# Side-chain substitutions in a nanobody against a DUF4160 protein

The target was a bacterial DUF4160 domain-containing protein.

Target sequence: MPEICRFLGIVIRMYYRDHEPPHFHAQYGEHEITMEIDSGLVEGKFPRRSLSAVLDWHELRRDELATNWQRARQELPLLPIAPLEN

Starting nanobody, numbered sequentially along the chain: EVQLVESGGGLVKPGGSLRLSCAASGFTLDDYWSAWFRQAPGKEREFVSAILSFGATRYADSVKGRFTISRDNAKNSLYLQMNSLRAEDTAVYYCARIIPGLRARTRENYHYWGQGTLVTVSS

In silico complex, binder last:
């Protein structure tokens, strides 16, 4: 399960073989969510500030996330994505 | 009663600078994404800049490097510093807010808008 980014105690992962629609996984402590790359639809629960951080990061990196999803489909190495800094 | 009130518009010569302000009430700015849009006569409102919950910023290509969005959480206010102004920047400027998670550049996702402040860039 490749890690593609980490920030503020949050670990972002993307699976090579995962169901549609395109999405990523985020983990913060015992909490885990998935987020659709195009829509931003979240499943699961995070603490409020941690969710806000993922939502901000997703808005900044949506294109890079879409690229990594396509790379996963093609069995290519996933690219690391820059963290949410500030 | 969410309110957004823009100020700071005016007449400025090409190459000049102007700072817009937006005072927010009825909500806390950093709980939302906030943006500036602008509307030139006969055109649709277009995205200018956004600031996200953790302070990251987005800019339209046409203003990148010239405009700076910022937020003062203590004053619950949003700002747009506009430098190197051009005639093409002439428009009514609006501040707006959106619930985080929607696309920040998409006008249709914003349901709360200020009244606008006019910026005219002219010789």
């Amino acid at each position: 399960m490749p890690e593609i980014c980490r920030f503020l105690g949050i670990v972002i992962r993307m699976y090579y073989r995962d169901h549609e629609p395109p999405h990523f996984h985020a983990q913060y402590g015992e909490h885990e969510i998935t987020m659709e790359i195009d829509s931003g639809l979240v499943e699961g629960k995070f603490p409020r500030r941690s969710l806000s951080a993922v939502l901000d990061w997703h808005e900044l990196r949506r294109d890079e996330l879409a690229t990594n999803w396509q790379r996963a489909r093609q069995e290519l190495p996933l690219l690391p994505i820059a963290p949410l800094e500030n | 009663e969410v309110q957004l009130v823009e100020s700071g518009g005016g007449l400025v010569k090409p190459g000049g600078s102007l700072r817009l302000s937006c005072a927010a009430s009825g909500f806390t700015l950093d709980d939302y994404w906030s943006a500036w849009f602008r509307q030139a006569p006969g055109k649709e409102r277009e995205f200018v800049s956004a600031i996200l919950s953790f302070g990251a910023t987005r800019y339209a290509d046409s203003v990148k490097g010239r405009f700076t969005i910022s937020r003062d959480n203590a004053k619950n206010s949003l700002y747009l510093q506009m430098n190197s102004l051009r005639a093409e920047d002439t428009a009514v400027y609006y501040c707006a807010r959106i619930i985080p998670g929607l696309r920040a550049r998409t006008r249709e996702n914003y349901h709360y808008w200020g009244q606008g402040t006019l910026v005219t860039v002219s010789s």

All structures and binding outcomes described here were computed, and none was measured.

Mutant 1. The substitution W33G removed a side chain in the binder's CDR1 loop that lay against target Leu55 and Glu59 and hydrogen-bonded to Asp56. It was predicted to be severely damaging, and the starting sequence remained the working design. The mutant could not be placed reliably on the target, probably because glycine offered neither the indole's broad surface nor its hydrogen bond.

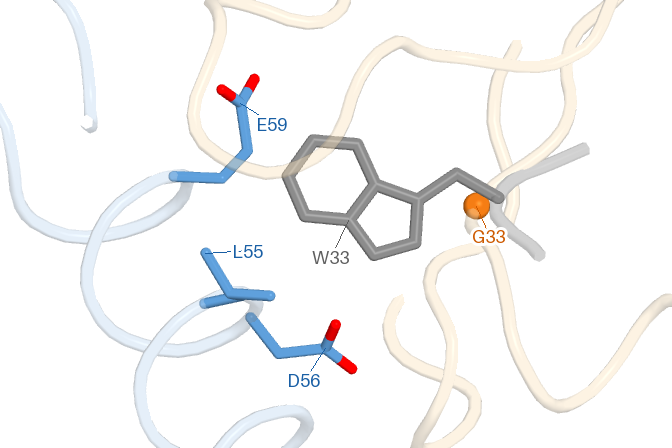
W33G is shown with the old side chain in gray, the new residue in orange and target Leu55, Asp56 and Glu59 in blue. In every panel, a dashed line is a polar contact in that particular model; the discussion ignores those that don't recur across predictions.

Mutant 2. S53L+F54E changed neighbouring CDR2 residues whose backbones hydrogen-bonded to target Asp56. Phe54 also nestled among target Leu8, Arg49, Ser52, Ala53, Asp56 and Leu84. The pair was predicted to be highly damaging and was dropped. No dependable binding geometry emerged. A carboxylate in a partly nonpolar pocket beside Asp56 was a plausible cause, though this mutant alone could not separate the substitutions.

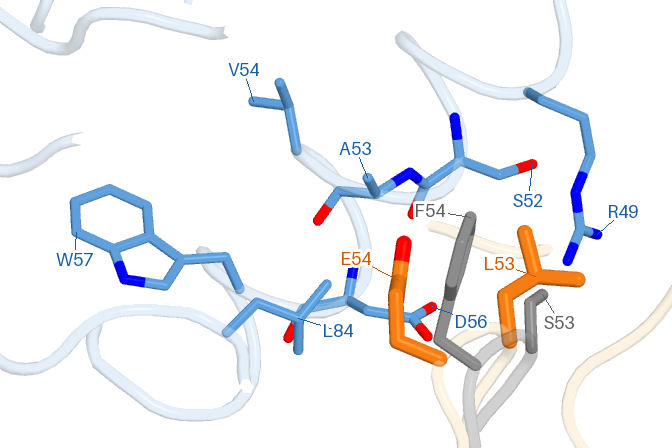
S53L+F54E is overlaid on the earlier pose, near target Arg49, Ser52, Ala53, Asp56 and Leu84.

Mutant 3. L52D replaced a CDR2 leucine resting on target Asp56, Glu59 and Leu60. The predicted effect was very damaging, so leucine stayed. The model gave no trustworthy complex, plausibly because aspartate sacrificed nonpolar contact and brought negative charge to an acidic stretch of helix.

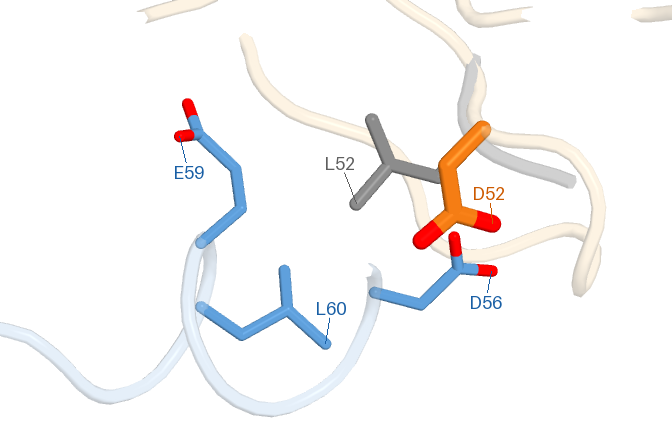
L52D is overlaid on the earlier pose, beside target Asp56, Glu59 and Leu60.

Mutant 4. S53L alone altered the serine whose backbone bonded to target Asp56. It was predicted to be advantageous and entered the working design. Leucine kept that bond and added contact with target Ser52, which likely explained the gain. This also pointed to F54E as the harmful part of mutant 2.

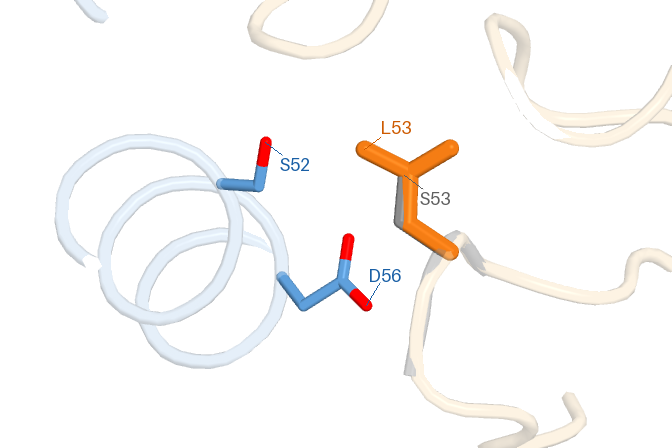
S53L is shown with target Ser52 and Asp56.

Mutant 5. A104V enlarged a CDR3 alanine that touched target Glu59 and bonded to it through the backbone. Valine was predicted to be tolerated, with no clear change, and was not adopted. It still touched Glu59 but lost the hydrogen bond. Elsewhere, binder Gly101 gained a backbone bond to target Arg62 and binder Phe54 left target Leu8, so gains and losses may have cancelled.

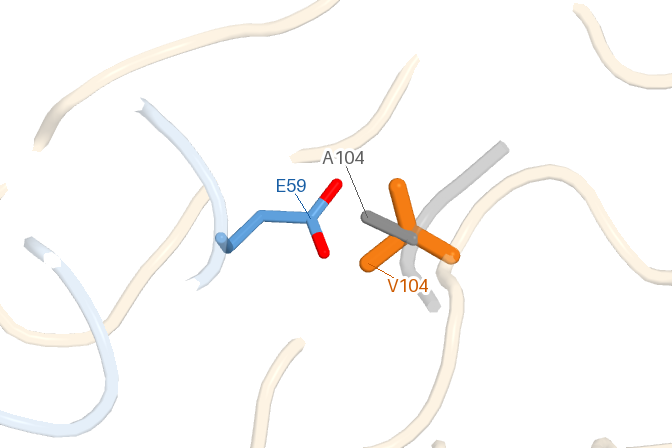
A104V is shown with target Glu59.

Mutant 6. L53N+R58F changed Leu53, which met target Ser52 and Asp56, and CDR2 Arg58, which leaned on target Leu60 and hydrogen-bonded to its backbone. Predicted to be tolerated but no better, the pair was set aside. Asn53 kept only the backbone bond to Asp56, while Phe58 covered target Glu59 and Leu60. Binder Gly101 gained a bond to target Arg62, and binder Leu52 lost contact with Leu60. These shifts perhaps offset one another.

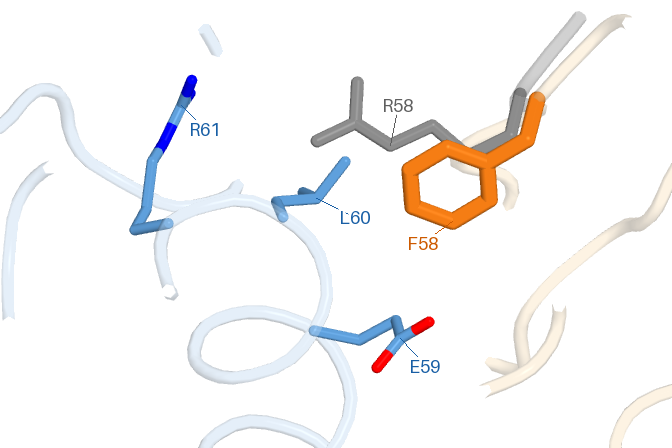
R58F is shown with target Glu59, Leu60 and Arg61.

Mutant 7. D31W replaced the CDR1 aspartate that formed a salt bridge with target Arg48. It was predicted to be severely damaging and was rejected. Tryptophan lay against Arg48, but the charge pairing was gone and the nanobody shifted on the target, suggesting that the indole was too bulky for the original arrangement.

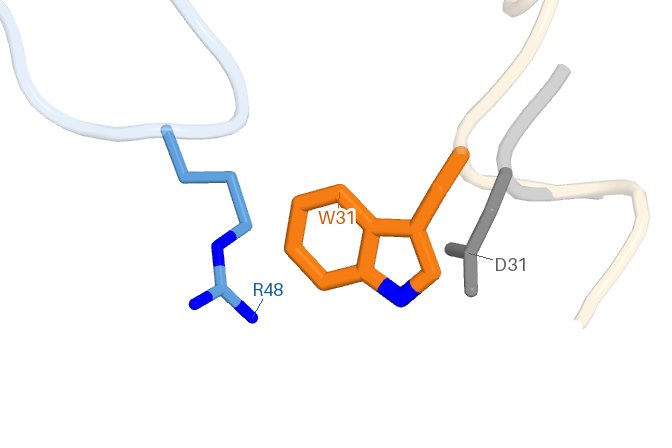
D31W is shown with target Arg48.

Mutant 8. L52Y+R103Q changed Leu52, seated on target Asp56, Glu59 and Leu60, and CDR3 Arg103, which paired with target Asp38 while touching the like-charged Arg62. The combination was predicted to be damaging and was not kept. Tyr52 had the same neighbours as leucine, and Gln103 touched Arg62 and bonded to the backbone of Asp38. The lost salt bridge, the larger ring or both could have been responsible.

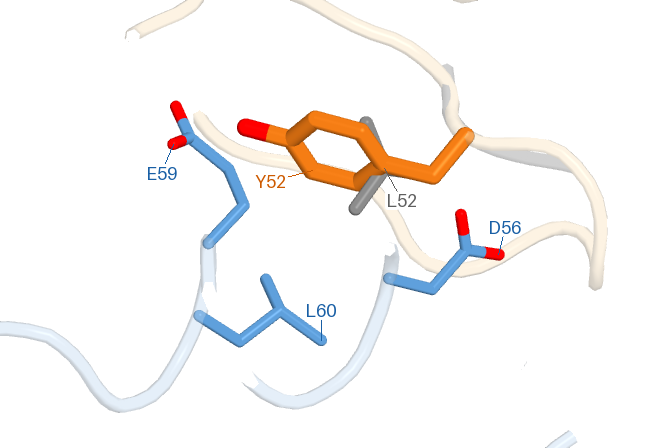
L52Y is shown with target Asp56, Glu59 and Leu60.

Mutant 9. F54M exchanged the ring lodged among target Leu8, Arg49, Ser52, Ala53 and Leu84 for a flexible chain. Methionine was predicted to be advantageous and joined the working design. It gave up Leu8, kept the other contacts and pressed against target Asp56, with the backbone bond intact. Binder Gly101 also bonded to target Arg62, while binder Ala56 left target Leu60. A pliable nonpolar side chain probably fitted this pocket better than a rigid one.

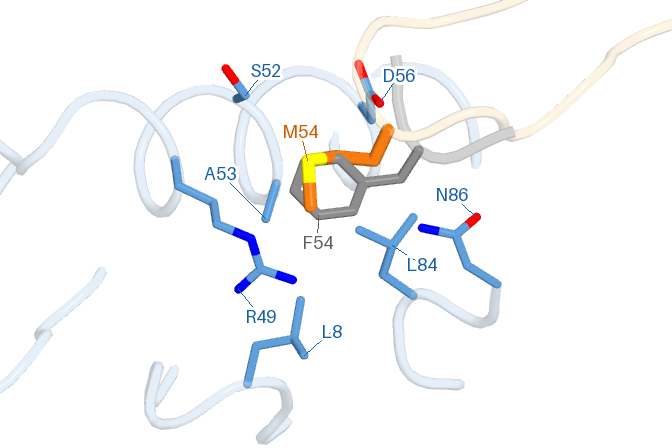
F54M is shown with target Leu8, Arg49, Ser52, Ala53, Asp56 and Leu84.

Mutant 10. L102I altered a CDR3 leucine that only grazed target Ser39, Glu59 and Arg62. The substitution was predicted to be highly damaging, and leucine was retained. Isoleucine brushed Glu59 and Arg62, and binder Pro100 lost contact with target Leu55. The residue's own contacts did not explain so large an effect, although branching nearer the backbone may have reshaped the loop.

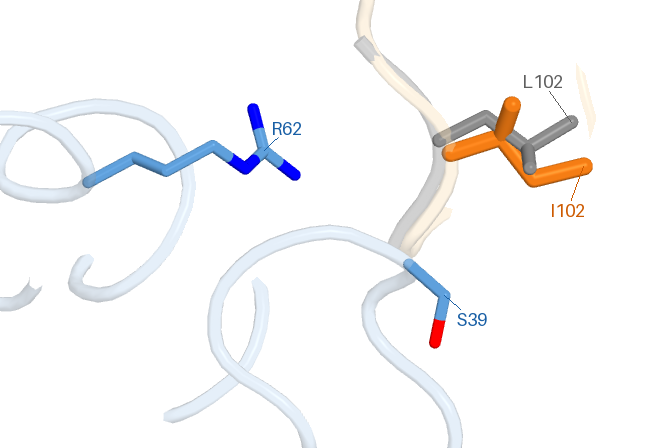
L102I is shown with target Ser39 and Arg62.

Mutant 11. R103Y replaced the arginine that bridged to target Asp38 and lay alongside target Arg62. Tyrosine was predicted to be very damaging and was discarded. It touched Arg62 but lost the salt bridge, suggesting that attraction to Asp38 outweighed any repulsion between the arginines.

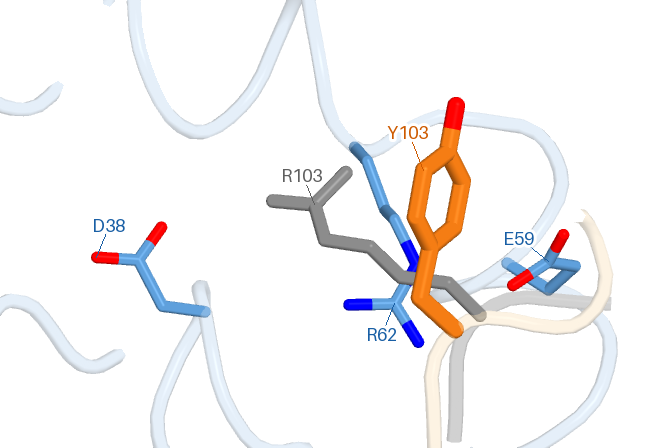
R103Y is shown with target Asp38, Glu59 and Arg62.

Mutant 12. D31F+R58L changed Asp31, paired with target Arg48, and Arg58, which now formed a salt bridge with target Glu59, bonded to its backbone and touched Leu60. Together they were predicted to be advantageous, and both were carried forward. Phe31 rested on Arg48, while Leu58 only skimmed Glu59 and Leu60. These salt bridges may have been worth little in competition with water, and a phenyl ring may have fitted where an indole had not. Neither substitution could be credited alone.

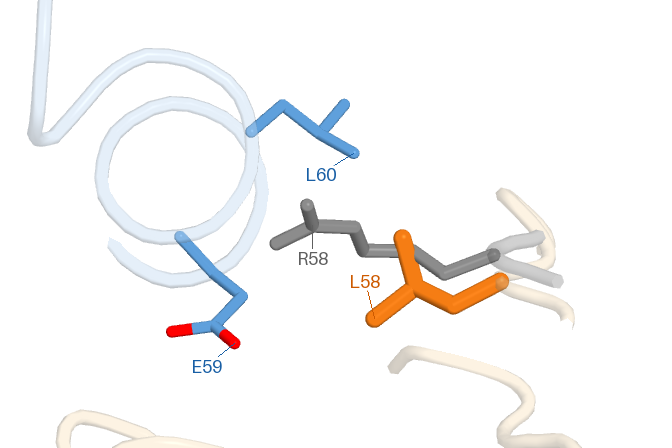
R58L is shown with target Glu59 and Leu60.

Mutant 13. P100Y replaced the CDR3 proline lying against target Leu55. The predicted result was severely damaging, so proline stayed. Tyrosine still touched Leu55, binder Leu53 reached it too, and binder Leu102 gained a backbone bond to target Arg62. The contacts therefore did not explain the loss. Proline's constrained backbone may have been holding the loop in shape.

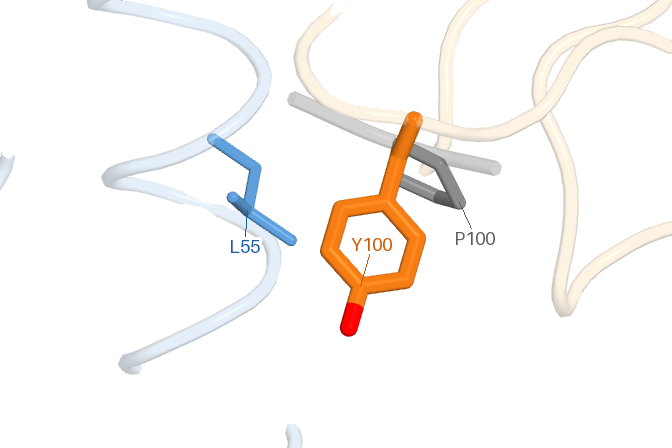
P100Y is shown with target Leu55.

Mutant 14. M54H+L102Y changed Met54, set among target Arg49, Ser52, Ala53, Asp56 and Leu84, and Leu102, loosely adjoining target Ser39, Glu59 and Arg62. This mutant was predicted to be highly damaging and was dropped. His54 hydrogen-bonded to Ser52 and the backbone of Ala53 but left Arg49, and Tyr102 scarcely reached Glu59. Binder Phe31, Pro100 and Gly101 all lost contacts, despite gains at Leu58 and Arg103. Either substitution might have disturbed the wider fit.

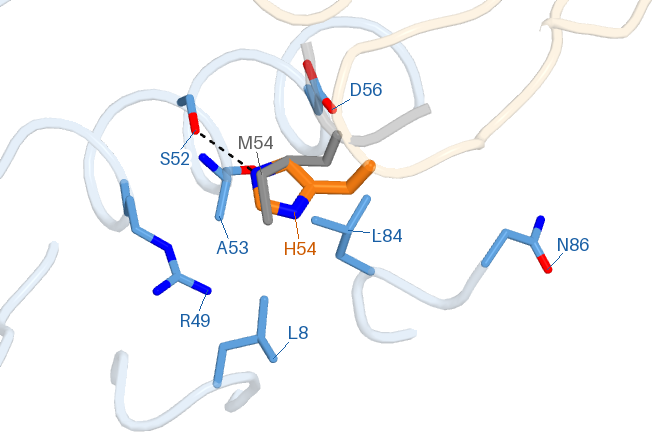
M54H is shown with target Leu8, Arg49, Ser52, Ala53, Asp56 and Leu84.

Mutant 15. M54F put phenylalanine back in place of the methionine lying between the target helix and target Leu84. The reversal was predicted to be damaging, and methionine remained. The ring kept methionine's contacts, reached target Leu8 and Asn86, and came with a backbone bond to Asn86. Broader contact thus did not mean better predicted binding, perhaps because the ring fitted less comfortably.

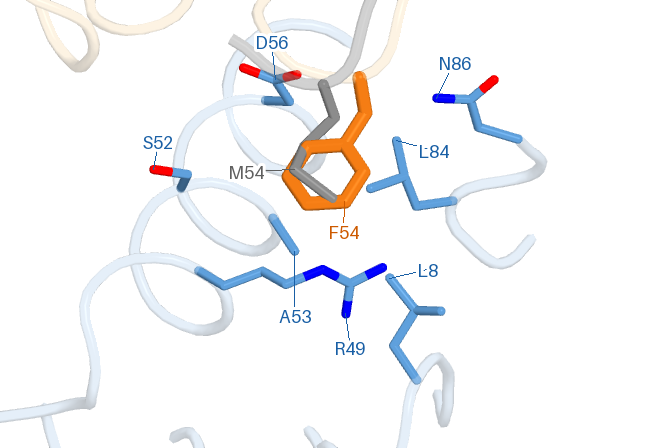
M54F is shown with target Leu8, Arg49, Ser52, Ala53, Asp56, Leu84 and Asn86.

Mutant 16. F31E+L53N placed polar residues where Phe31 covered target Arg48 and Leu53 met target Ser52 and Asp56. The pair was predicted to be damaging and was not adopted. Glu31 hardly reached Arg48 and formed no salt bridge, whereas Asn53 preserved leucine's contacts. Since asparagine had been tolerated in mutant 6, losing the ring was the likelier cause, though this was not isolated.

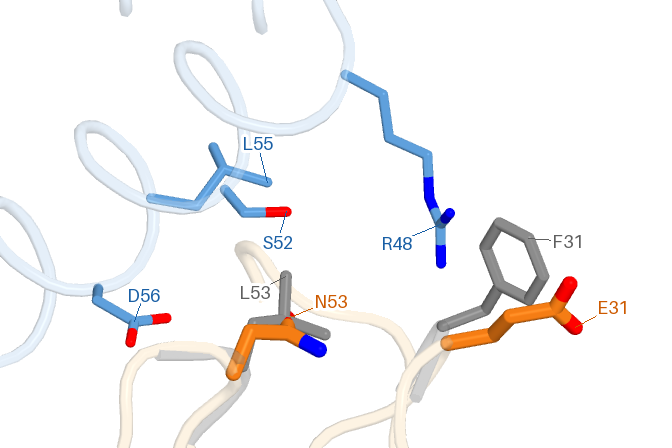
F31E+L53N is shown with target Arg48, Ser52, Leu55 and Asp56.

Mutant 17. M54N put a short amide where methionine touched target Arg49, Ser52, Ala53, Asp56 and Leu84. Asparagine was predicted to be very damaging and was rejected. It hydrogen-bonded to Ser52 and Asp56 but no longer reached Arg49, Ala53 or Leu84. The new bonds apparently could not make up for an underfilled pocket.

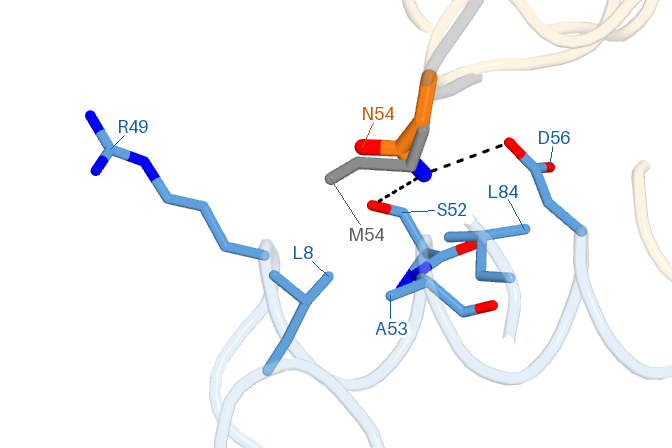
M54N is shown with target Leu8, Arg49, Ser52, Ala53, Asp56 and Leu84.

Mutant 18. L53M replaced the leucine that touched target Ser52 and bonded through its backbone to Asp56. It was predicted to be tolerated, essentially neutral, and the working design was unchanged. Methionine kept those contacts and reached target Leu55, while binder Leu102 gained a backbone bond to target Arg62. The extra reach seemingly added little.

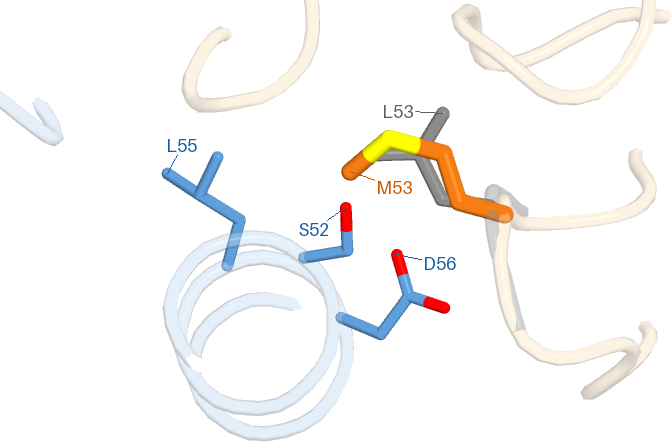
L53M is shown with target Ser52, Leu55 and Asp56.

The best design was mutant 12, which carried D31F+S53L+F54M+R58L and was predicted to bind far better than the start, with a confidently modelled interface.

Final sequence: EVQLVESGGGLVKPGGSLRLSCAASGFTLDFYWSAWFRQAPGKEREFVSAILLMGATLYADSVKGRFTISRDNAKNSLYLQMNSLRAEDTAVYYCARIIPGLRARTRENYHYWGQGTLVTVSS

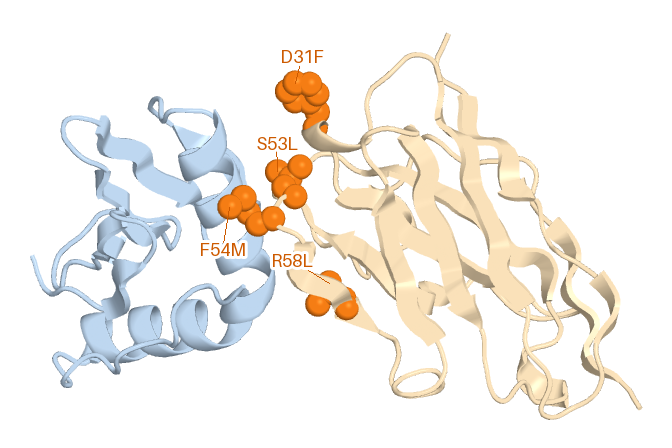
The final complex is shown with the target in pale blue, the binder in pale orange and the side chains that differ from the start as orange spheres.

Overall, the predictions favored a binder that laid mostly nonpolar side chains along the target helix from Arg48 to Arg62. Binder Trp33 and Leu52 covered the region around target Asp56 and Glu59, while the backbone at binder positions 53 and 54 hydrogen-bonded to Asp56. Position 53 did well with leucine or methionine, and position 54 did best with flexible, nonpolar methionine. Binder Phe31 against target Arg48 was favored together with Leu58, in a model where binder Asp30 supplied a salt bridge to Arg48. In CDR3, the predictions favored keeping Pro100 and Leu102, possibly for loop shape, and positively charged Arg103 opposite target Asp38. They disfavored glycine at binder position 33, tryptophan at 31, aspartate at 52 and polar residues at 54, even those that made new hydrogen bonds.